The target is a bacterial ferredoxin, a small iron–sulfur protein that carries electrons. The site is made mostly of loops, where acidic side chains lie among valines, prolines and cysteines, close to the target's N-terminus.

Target sequence: MAYVVTEACIDLLDKACTEECPVDCIYEGARMMYINPDECVDCGKCMPACPNDAIFWEHKIPEEQKHFVDIAVDFCEDADASGGAEDLGPVGHDHPSIDEVAKK

Starting binder sequence: SDHNALREIHDTFKNIFSNMPLESPIKRRIKKEMRRIFAEFKKIYRKFFREGRLSRRERRLLRRYRRILAIVIRILKLLQ

Predicted structure:
């Protein structure tokens, strides 16, 4: 019940989605953005804003990318990515699973 | 039902955030507190998705969230 950033964001990191988020819950990792699922209000404005079509509603994610749901949870907990992305700024790292993805 | 109560509270938060004009100092402070309260609520809602039910304590918290949201809506109307 949140929107989720998926694989297409990796190494593109456009960040247009952040301009549309009314709760500022889209956090910047090193290679991709992460939506905090505890802060997301399901408004959906971030999805059409992404030029790479990387963002899906949790229940509409392609089957092969459903692991990004857990990645977003784990990243936001580990990095303490909460309270507003603008104030936190870039986290400087990613979820470990993203480190396994070949750089583009 | 628990699901209907959760959805109604969630939709109320969503409407408040989506319709809150940014950048007055008072509204920015209200938004910061609302973000914190919503995160607490959302953890209860996620638990319900995993387990299918809420505890008695969690149901009491839903009533508290409704009261808080009613107060916030009235405050925001007065600030318009």
């Amino acid at each position: 019940m949140a929107y989720v950033v998926t694989e297409a964001c990796i190494d593109l990191l456009d960040k247009a989605c952040t301009e549309e988020c009314p709760v500022d819950c889209i956090y910047e990792g090193a290679r991709m953005m992460y939506i905090n699922p505890d802060e997301c209000v399901d408004c959906g404005k971030c999805m059409p804003a992404c030029p790479n079509d990387a963002i899906f509603w949790e229940h509409k994610i392609p089957e092969e990318q459903k692991h990004f749901v857990d990645i977003a949870v784990d990243f936001c907990e580990d990095a303490d990515a909460s309270g507003g992305a603008e104030d936190l700024g870039p986290v400087g790292h990613d979820h470990p699973s993203i480190d396994e993805v070949a750089k583009k | 039902s628990d699901h209907n109560a959760l959805r109604e509270i969630h939709d109320t938060f969503k409407n408040i955030f989506s319709n809150m004009p940014l950048e007055s100092p008072i509204k920015r402070r209200i938004k910061k507190e609302m973000r914190r309260i919503f995160a607490e609520f959302k953890k209860i809602y996620r638990k319900f998705f995993r387990e299918g039910r809420l505890s008695r304590r969690e149901r009491r918290l839903l009533r508290r969230y409704r009261r808080i949201l009613a107060i916030v809506i009235r405050i925001l109307k007065l600030l318009q």

The binder is an 80-residue minibinder. Its first helix lies against target Val23 and Val41 to Cys43, while its second runs from target Pro22 past Asp38 to Met1. Every binding outcome here is judged from the interface of a predicted structure, so structures and outcomes alike are computed, not measured. Each mutant is made from, and compared with, the running best, initially the starting design.

What happens with p.Arg28Pro and p.Lys42Arg, both in the binder's second helix? Arg28 has no lasting contact with the target. Lys42 hydrogen-bonds to the backbone of target Met1, Pro37 and Cys40 and rests against target Asp38.

Prediction: The effect is negative, and the binder cannot be placed reliably on the target. Proline may disrupt the helix, and arginine may fit poorly where lysine sat, but this mutant cannot separate the two.

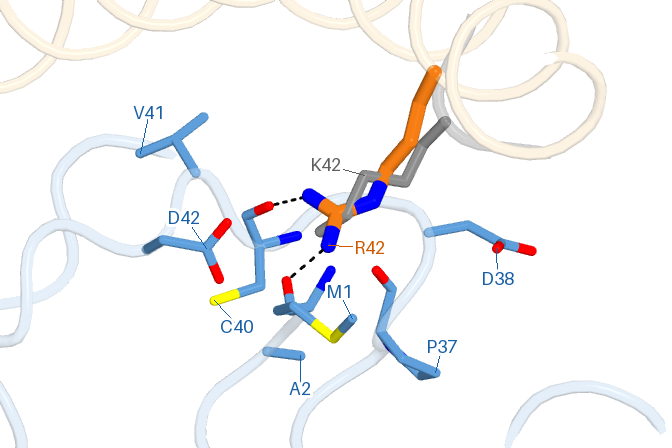
The p.Lys42Arg change near target Met1, Pro37, Asp38 and Cys40, with the old side chain gray, the new one orange and target residues blue. Each close-up shows one of several predicted models, with close polar atoms joined by dashes; the discussion ignores those that don't recur across predictions.

How does p.Lys14Met fare in the first helix? Binder Lys14 lies against target Val41 and Cys43 and hydrogen-bonds to the backbone of target Asp42.

Prediction: This change has a negative effect, leaving no dependable model of the complex. Methionine offers a similarly long chain but lacks the charged amino group, which suggests that the hydrogen bond or the positive charge matters beside this acidic loop.

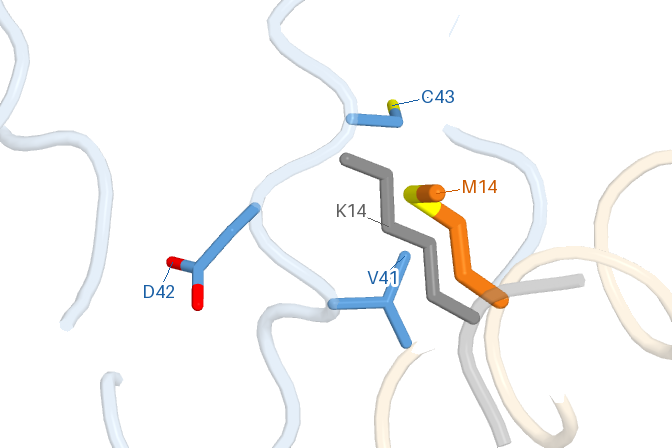
The p.Lys14Met change beside target Val41, Asp42 and Cys43.

What if p.Lys14Met comes with p.Phe17Asn? Binder Lys14 meets the loop around target Asp42, and Phe17, a helical turn along, touches target Val23 and Val41.

Prediction: The pair is negative in effect, and the binder's position is uncertain. Polar asparagine is probably a poor partner for valines, although the methionine change is already unfavorable alone.

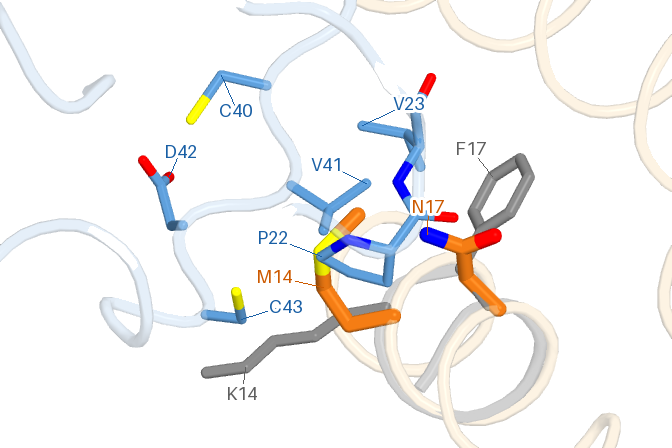
The p.Lys14Met and p.Phe17Asn changes, laid onto the earlier design's pose, near target Val23, Val41 and Cys43.

What follows from p.Lys14Asn with p.Phe49Ala? Binder Lys14 contacts target Val41 to Cys43, while Phe49, far along the second helix, leans on target Met1.

Prediction: A negative effect follows, with no clear docking arrangement. Asparagine may be too short to replace lysine, and alanine removes most of a hydrophobic side chain. Either could be responsible.

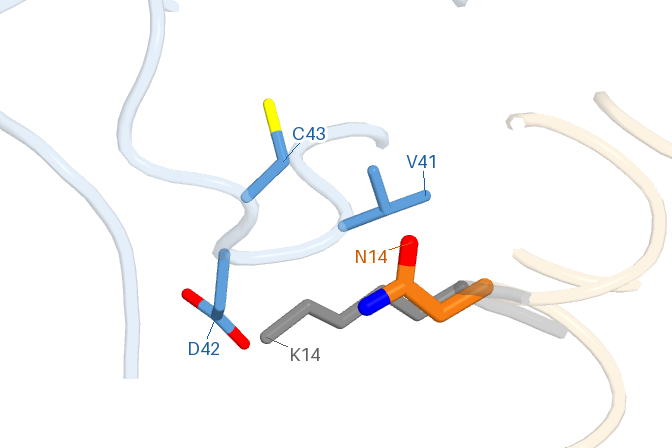
The p.Lys14Asn change beside target Val41, Asp42 and Cys43.

How does the second helix respond to p.Arg35Val and p.Phe38Ile? Binder Arg35 hydrogen-bonds to the backbone of target Val23 and Gly83, and Phe38 covers target Glu39, Cys40 and Val41.

Prediction: The effect is about neutral, so the starting design stays. Both new side chains rest on target Glu39. Binder Lys32 gains a salt bridge to target Asp87, while binder Phe17 loses target Val41. The new contacts may offset those given up.

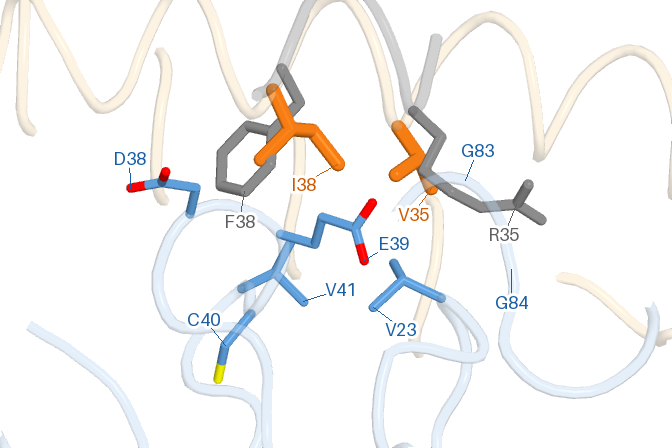
The p.Arg35Val and p.Phe38Ile changes near target Val23, Glu39, Val41 and Gly83.

What does p.Lys42Arg do alone? The binder's lysine sits against target Asp38 and bonds to the backbone of target Met1, Pro37 and Cys40.

Prediction: Its effect is negative even without the proline, and no trustworthy placement emerges. Since the charge is preserved, shape is the likely cause: arginine's broad, flat tip may not fit among backbone oxygens that accommodate lysine's compact one.

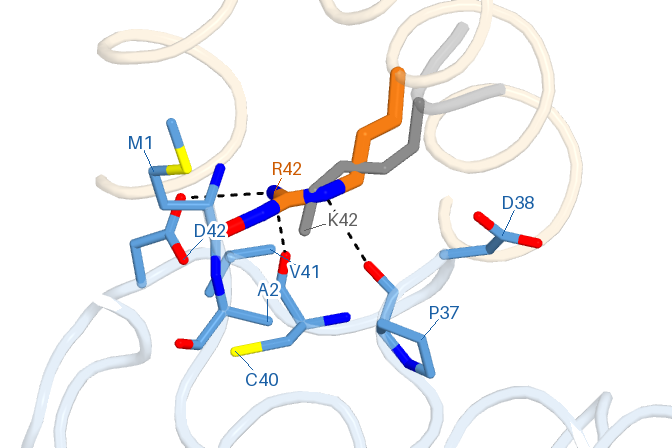
The p.Lys42Arg change among target Met1, Pro37, Asp38 and Cys40.

Where do p.Lys31Asp and p.Phe49Tyr lead? In the binder's second helix, Lys31 hydrogen-bonds to the backbone of target Pro22, and Phe49 touches target Met1.

Prediction: Together they have a negative effect, and the modelled complex is unreliable. Aspartate cannot donate that hydrogen bond and may be repelled by the acidic target, but tyrosine's added hydroxyl could also contribute.

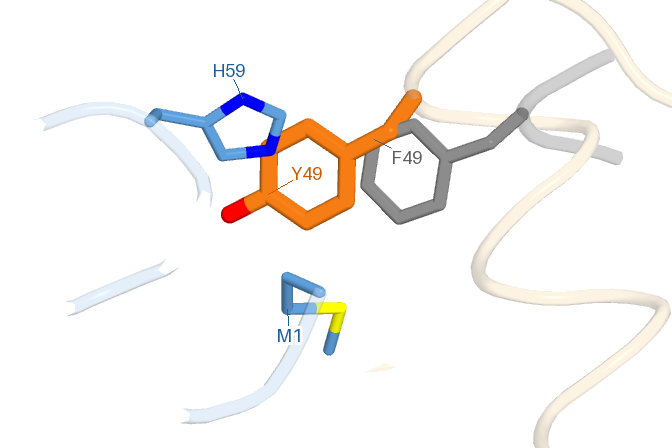
The p.Phe49Tyr change with target Met1 and His59.

What comes of p.Ser18Val with p.Phe49Met? Binder Ser18, in the first helix, only grazes target Pro22 and Cys43, while Phe49 rests on target Met1.

Prediction: The effect is positive, and both changes enter the running best. Val18 brushes target Pro22, Cys43 and Lys45, and Met49 keeps only faint contact with target Met1. Valine may suit the nonpolar proline and cysteine better than serine does, but such light contacts neither explain the gain nor assign it to one change.

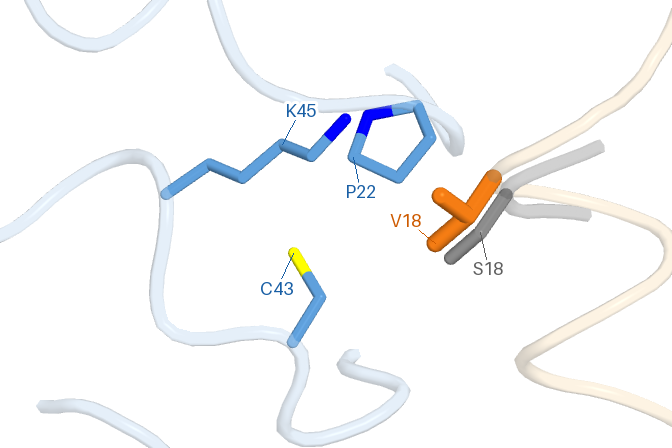
The p.Ser18Val change near target Pro22, Cys43 and Lys45.

What about p.Val18Met with p.Lys42Ser? Binder Val18 lightly touches target Pro22, Cys43 and Lys45. Lys42 retains its backbone hydrogen bonds and lies against target Pro37 and Asp38.

Prediction: The result is roughly neutral, and neither change is kept. Met18 makes fuller contact with the same neighbors, while Ser42 touches target Asp38 and bonds to its backbone. Binder Tyr45 loses target Met1. Better packing at position 18 may compensate for the missing lysine, or small serine may fit where arginine does not.

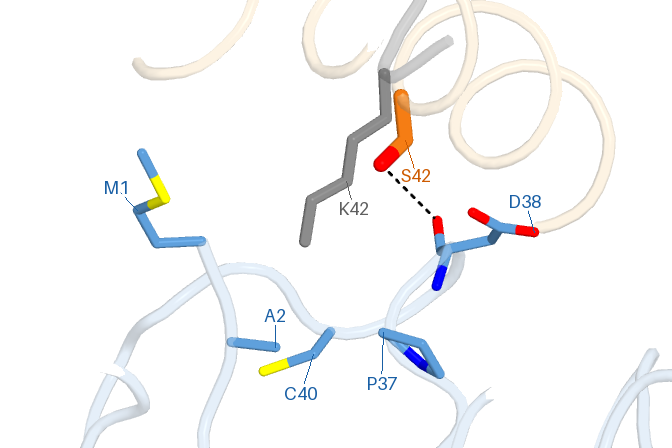
The p.Lys42Ser change near target Met1, Pro37, Asp38 and Cys40.

How does the interface take p.Phe38Arg? The binder's aromatic ring extends from the second helix across target Glu39, Cys40 and Val41.

Prediction: The effect is strongly negative, and the binder has no well-defined position. Despite the acidic residues nearby, this spot seems to need a nonpolar side chain, consistent with the earlier neutral mutant carrying isoleucine here.

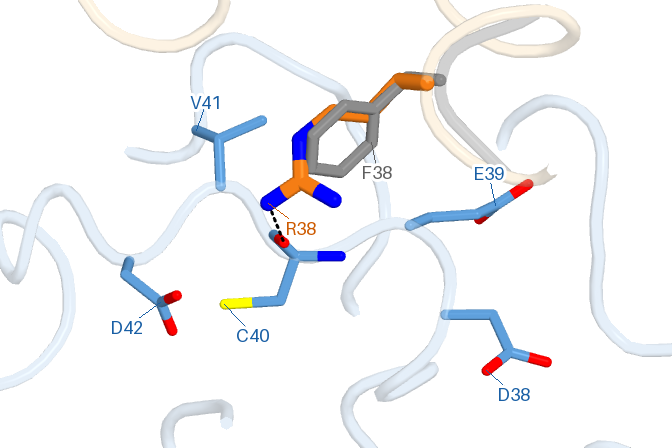
The p.Phe38Arg change against target Glu39, Cys40 and Val41.

What is the effect of p.Phe17Leu? In the first helix, binder Phe17 contacts target Val23 and Val41.

Prediction: It is strongly positive, and Leu17 joins the running best. Leucine rests on target Val23 alone. Elsewhere, binder Lys14 regains its hydrogen bond to the backbone of target Asp42, binder Lys43 forms a salt bridge with target Asp38, and binder Arg46 meets target Pro37. A smaller side chain that is still hydrophobic may let both helices settle more favorably.

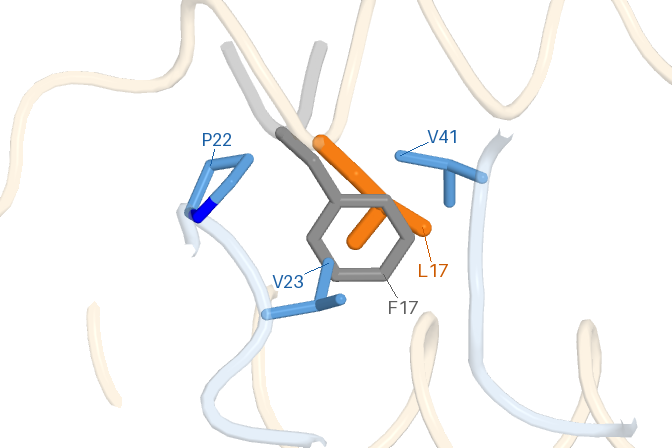
The p.Phe17Leu change beside target Pro22, Val23 and Val41.

How does p.His10Tyr play out? Binder His10, early in the first helix, lies against target Asp42.

Prediction: A large negative effect results. Tyr10 touches target Val41 and hydrogen-bonds to its backbone and to target Asp42, while binder Leu17 and Lys42 gain contact with target Val41 and Pro37, respectively. However, binder Lys14, Val18 and Phe38 lose their respective contacts with target Cys43, Pro22 and Cys40. The larger ring may win local bonds by shifting the rest of the interface.

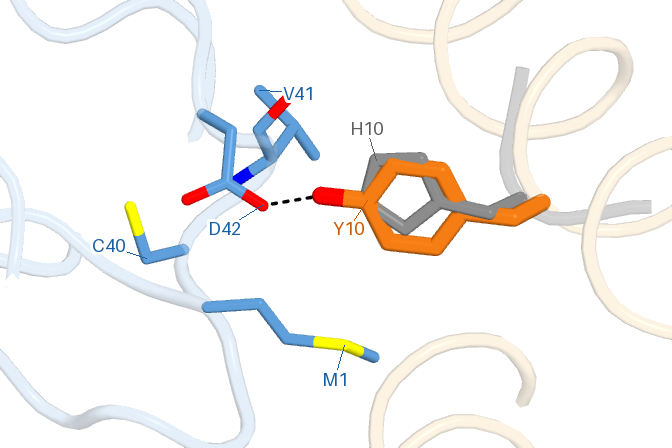
The p.His10Tyr change near target Val41 and Asp42.

What if p.His10Arg is paired with p.Lys43Arg? Binder His10 touches target Asp42, and Lys43, in the second helix, lies against target Asp38 in a salt bridge.

Prediction: The combined effect is strongly negative. Arg43 preserves the lysine's interactions and binder Leu17 picks up target Val41, but Arg10 finds no stable partner. That points toward position 10, though this mutant does not isolate it.

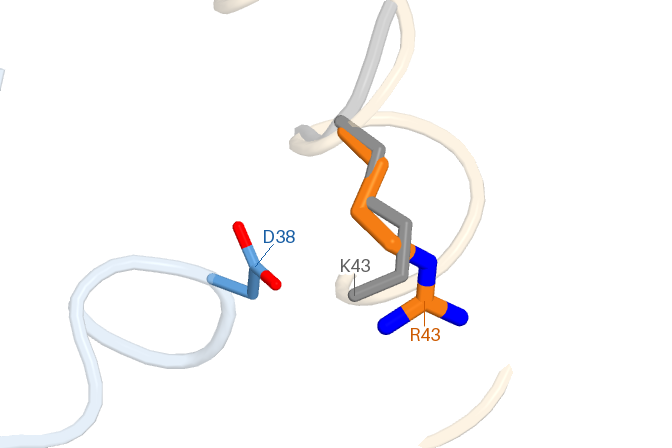
The p.Lys43Arg change beside target Asp38.

What do p.Lys14Gly and p.Val18Glu do in the first helix? Binder Lys14 contacts target Val41 and Cys43 and bonds to the backbone of target Asp42. Val18 now rests on target Pro22.

Prediction: Their effect is negative by a wide margin. Glu18 keeps the proline contact and forms a salt bridge with target Lys45, but Gly14 hardly reaches target Val41. Binder His10 gains a hydrogen bond to target Asp42 and binder Leu17 meets target Val41, while binder Arg35 stops packing against target Val23. Losing the lysine is a plausible cause, although glycine's flexibility or the added negative charge may also matter.

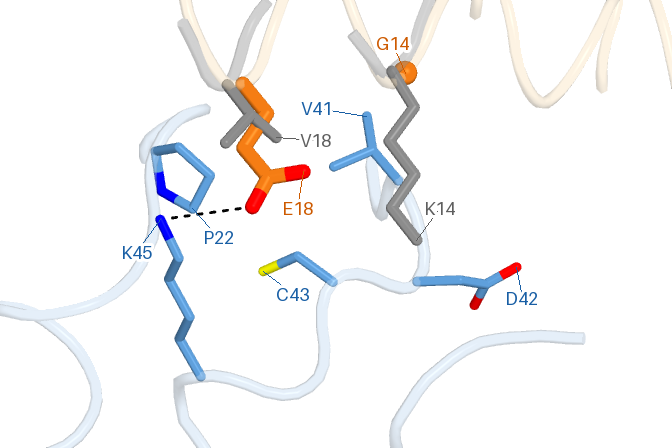
The p.Lys14Gly and p.Val18Glu changes near target Pro22, Val41, Asp42 and Lys45.

How do p.Lys31His and p.Lys47Arg fare in the second helix? Binder Lys31 hydrogen-bonds to the backbone of target Pro22, whereas Lys47 has no persistent target contact.

Prediction: The pair has a positive effect, and both changes pass into the running best. His31 only skims target Pro22, and Arg47 still has no steady partner. The contacts do not account for this improvement.

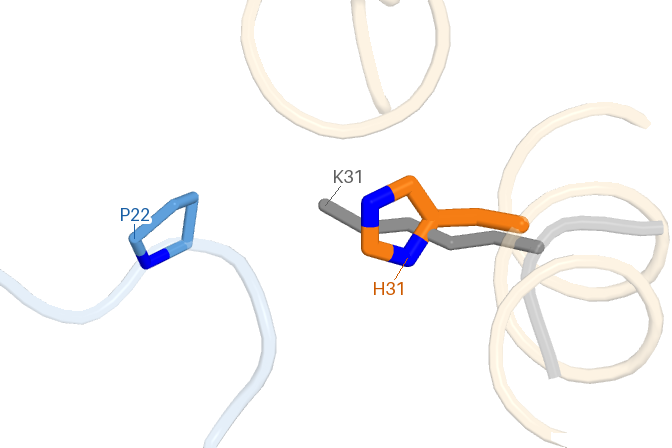
The p.Lys31His change beside target Pro22.

What does p.His10Arg do by itself? In the running best, binder His10 makes only glancing contact with target Val41 and Asp42.

Prediction: The effect is negative, so histidine stays. Arg10 just brushes target Met1 and Asp42, and binder Ala39 gains contact with target Asp38. Arginine forms no salt bridge and, like tyrosine, may be too large for this position.

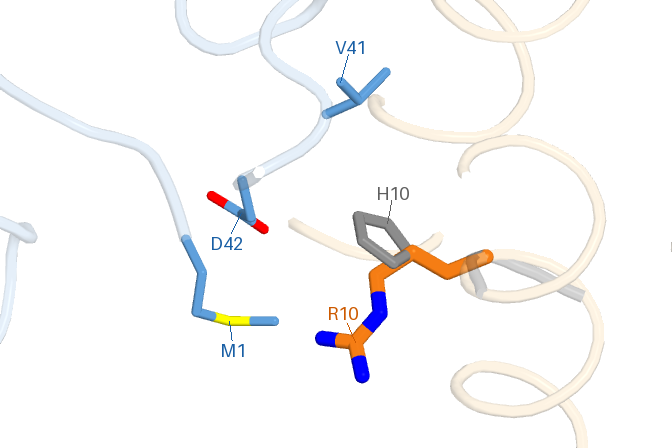
The p.His10Arg change near target Met1, Val41 and Asp42.

The best design overall carries p.Phe17Leu, p.Ser18Val, p.Lys31His, p.Lys47Arg and p.Phe49Met. Its predicted binding is far better than that of the starting design, and its interface is modelled with confidence.

Final binder sequence: SDHNALREIHDTFKNILVNMPLESPIKRRIHKEMRRIFAEFKKIYRRFMREGRLSRRERRLLRRYRRILAIVIRILKLLQ

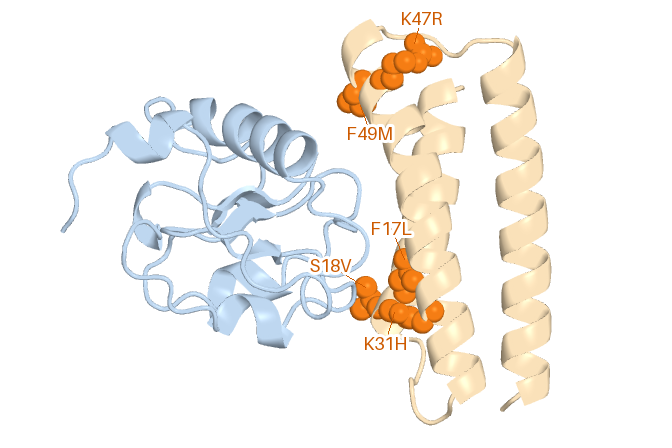
The whole final complex, with the target pale blue, the binder pale orange and side chains that differ from the start as orange spheres.

For this target, the predictions favor a hydrophobic center flanked by positive side chains. At the center, binder Phe38 covers target Glu39 to Val41, and leucine is preferred to phenylalanine at binder position 17, against target Val23. Binder Lys14, Arg35 and Lys42 hydrogen-bond to the target's loop backbone. Every mutant lacking Lys14 fares worse, whereas Arg35, Phe38 and Lys42 can each give way to a smaller residue within particular pairs of changes. Binder Lys43 and Arg46 meet target Asp38, the arginine through a salt bridge, and binder Tyr45 rests on target Met1. The binder's Val18 with Met49, and His31 with Arg47, are supported only as pairs.

The predictions argue against arginine at binder positions 38 and 42, and against replacing His10 with tyrosine or arginine. Even on this acidic surface, they favor positive charge only where the side chain carrying it appears to fit.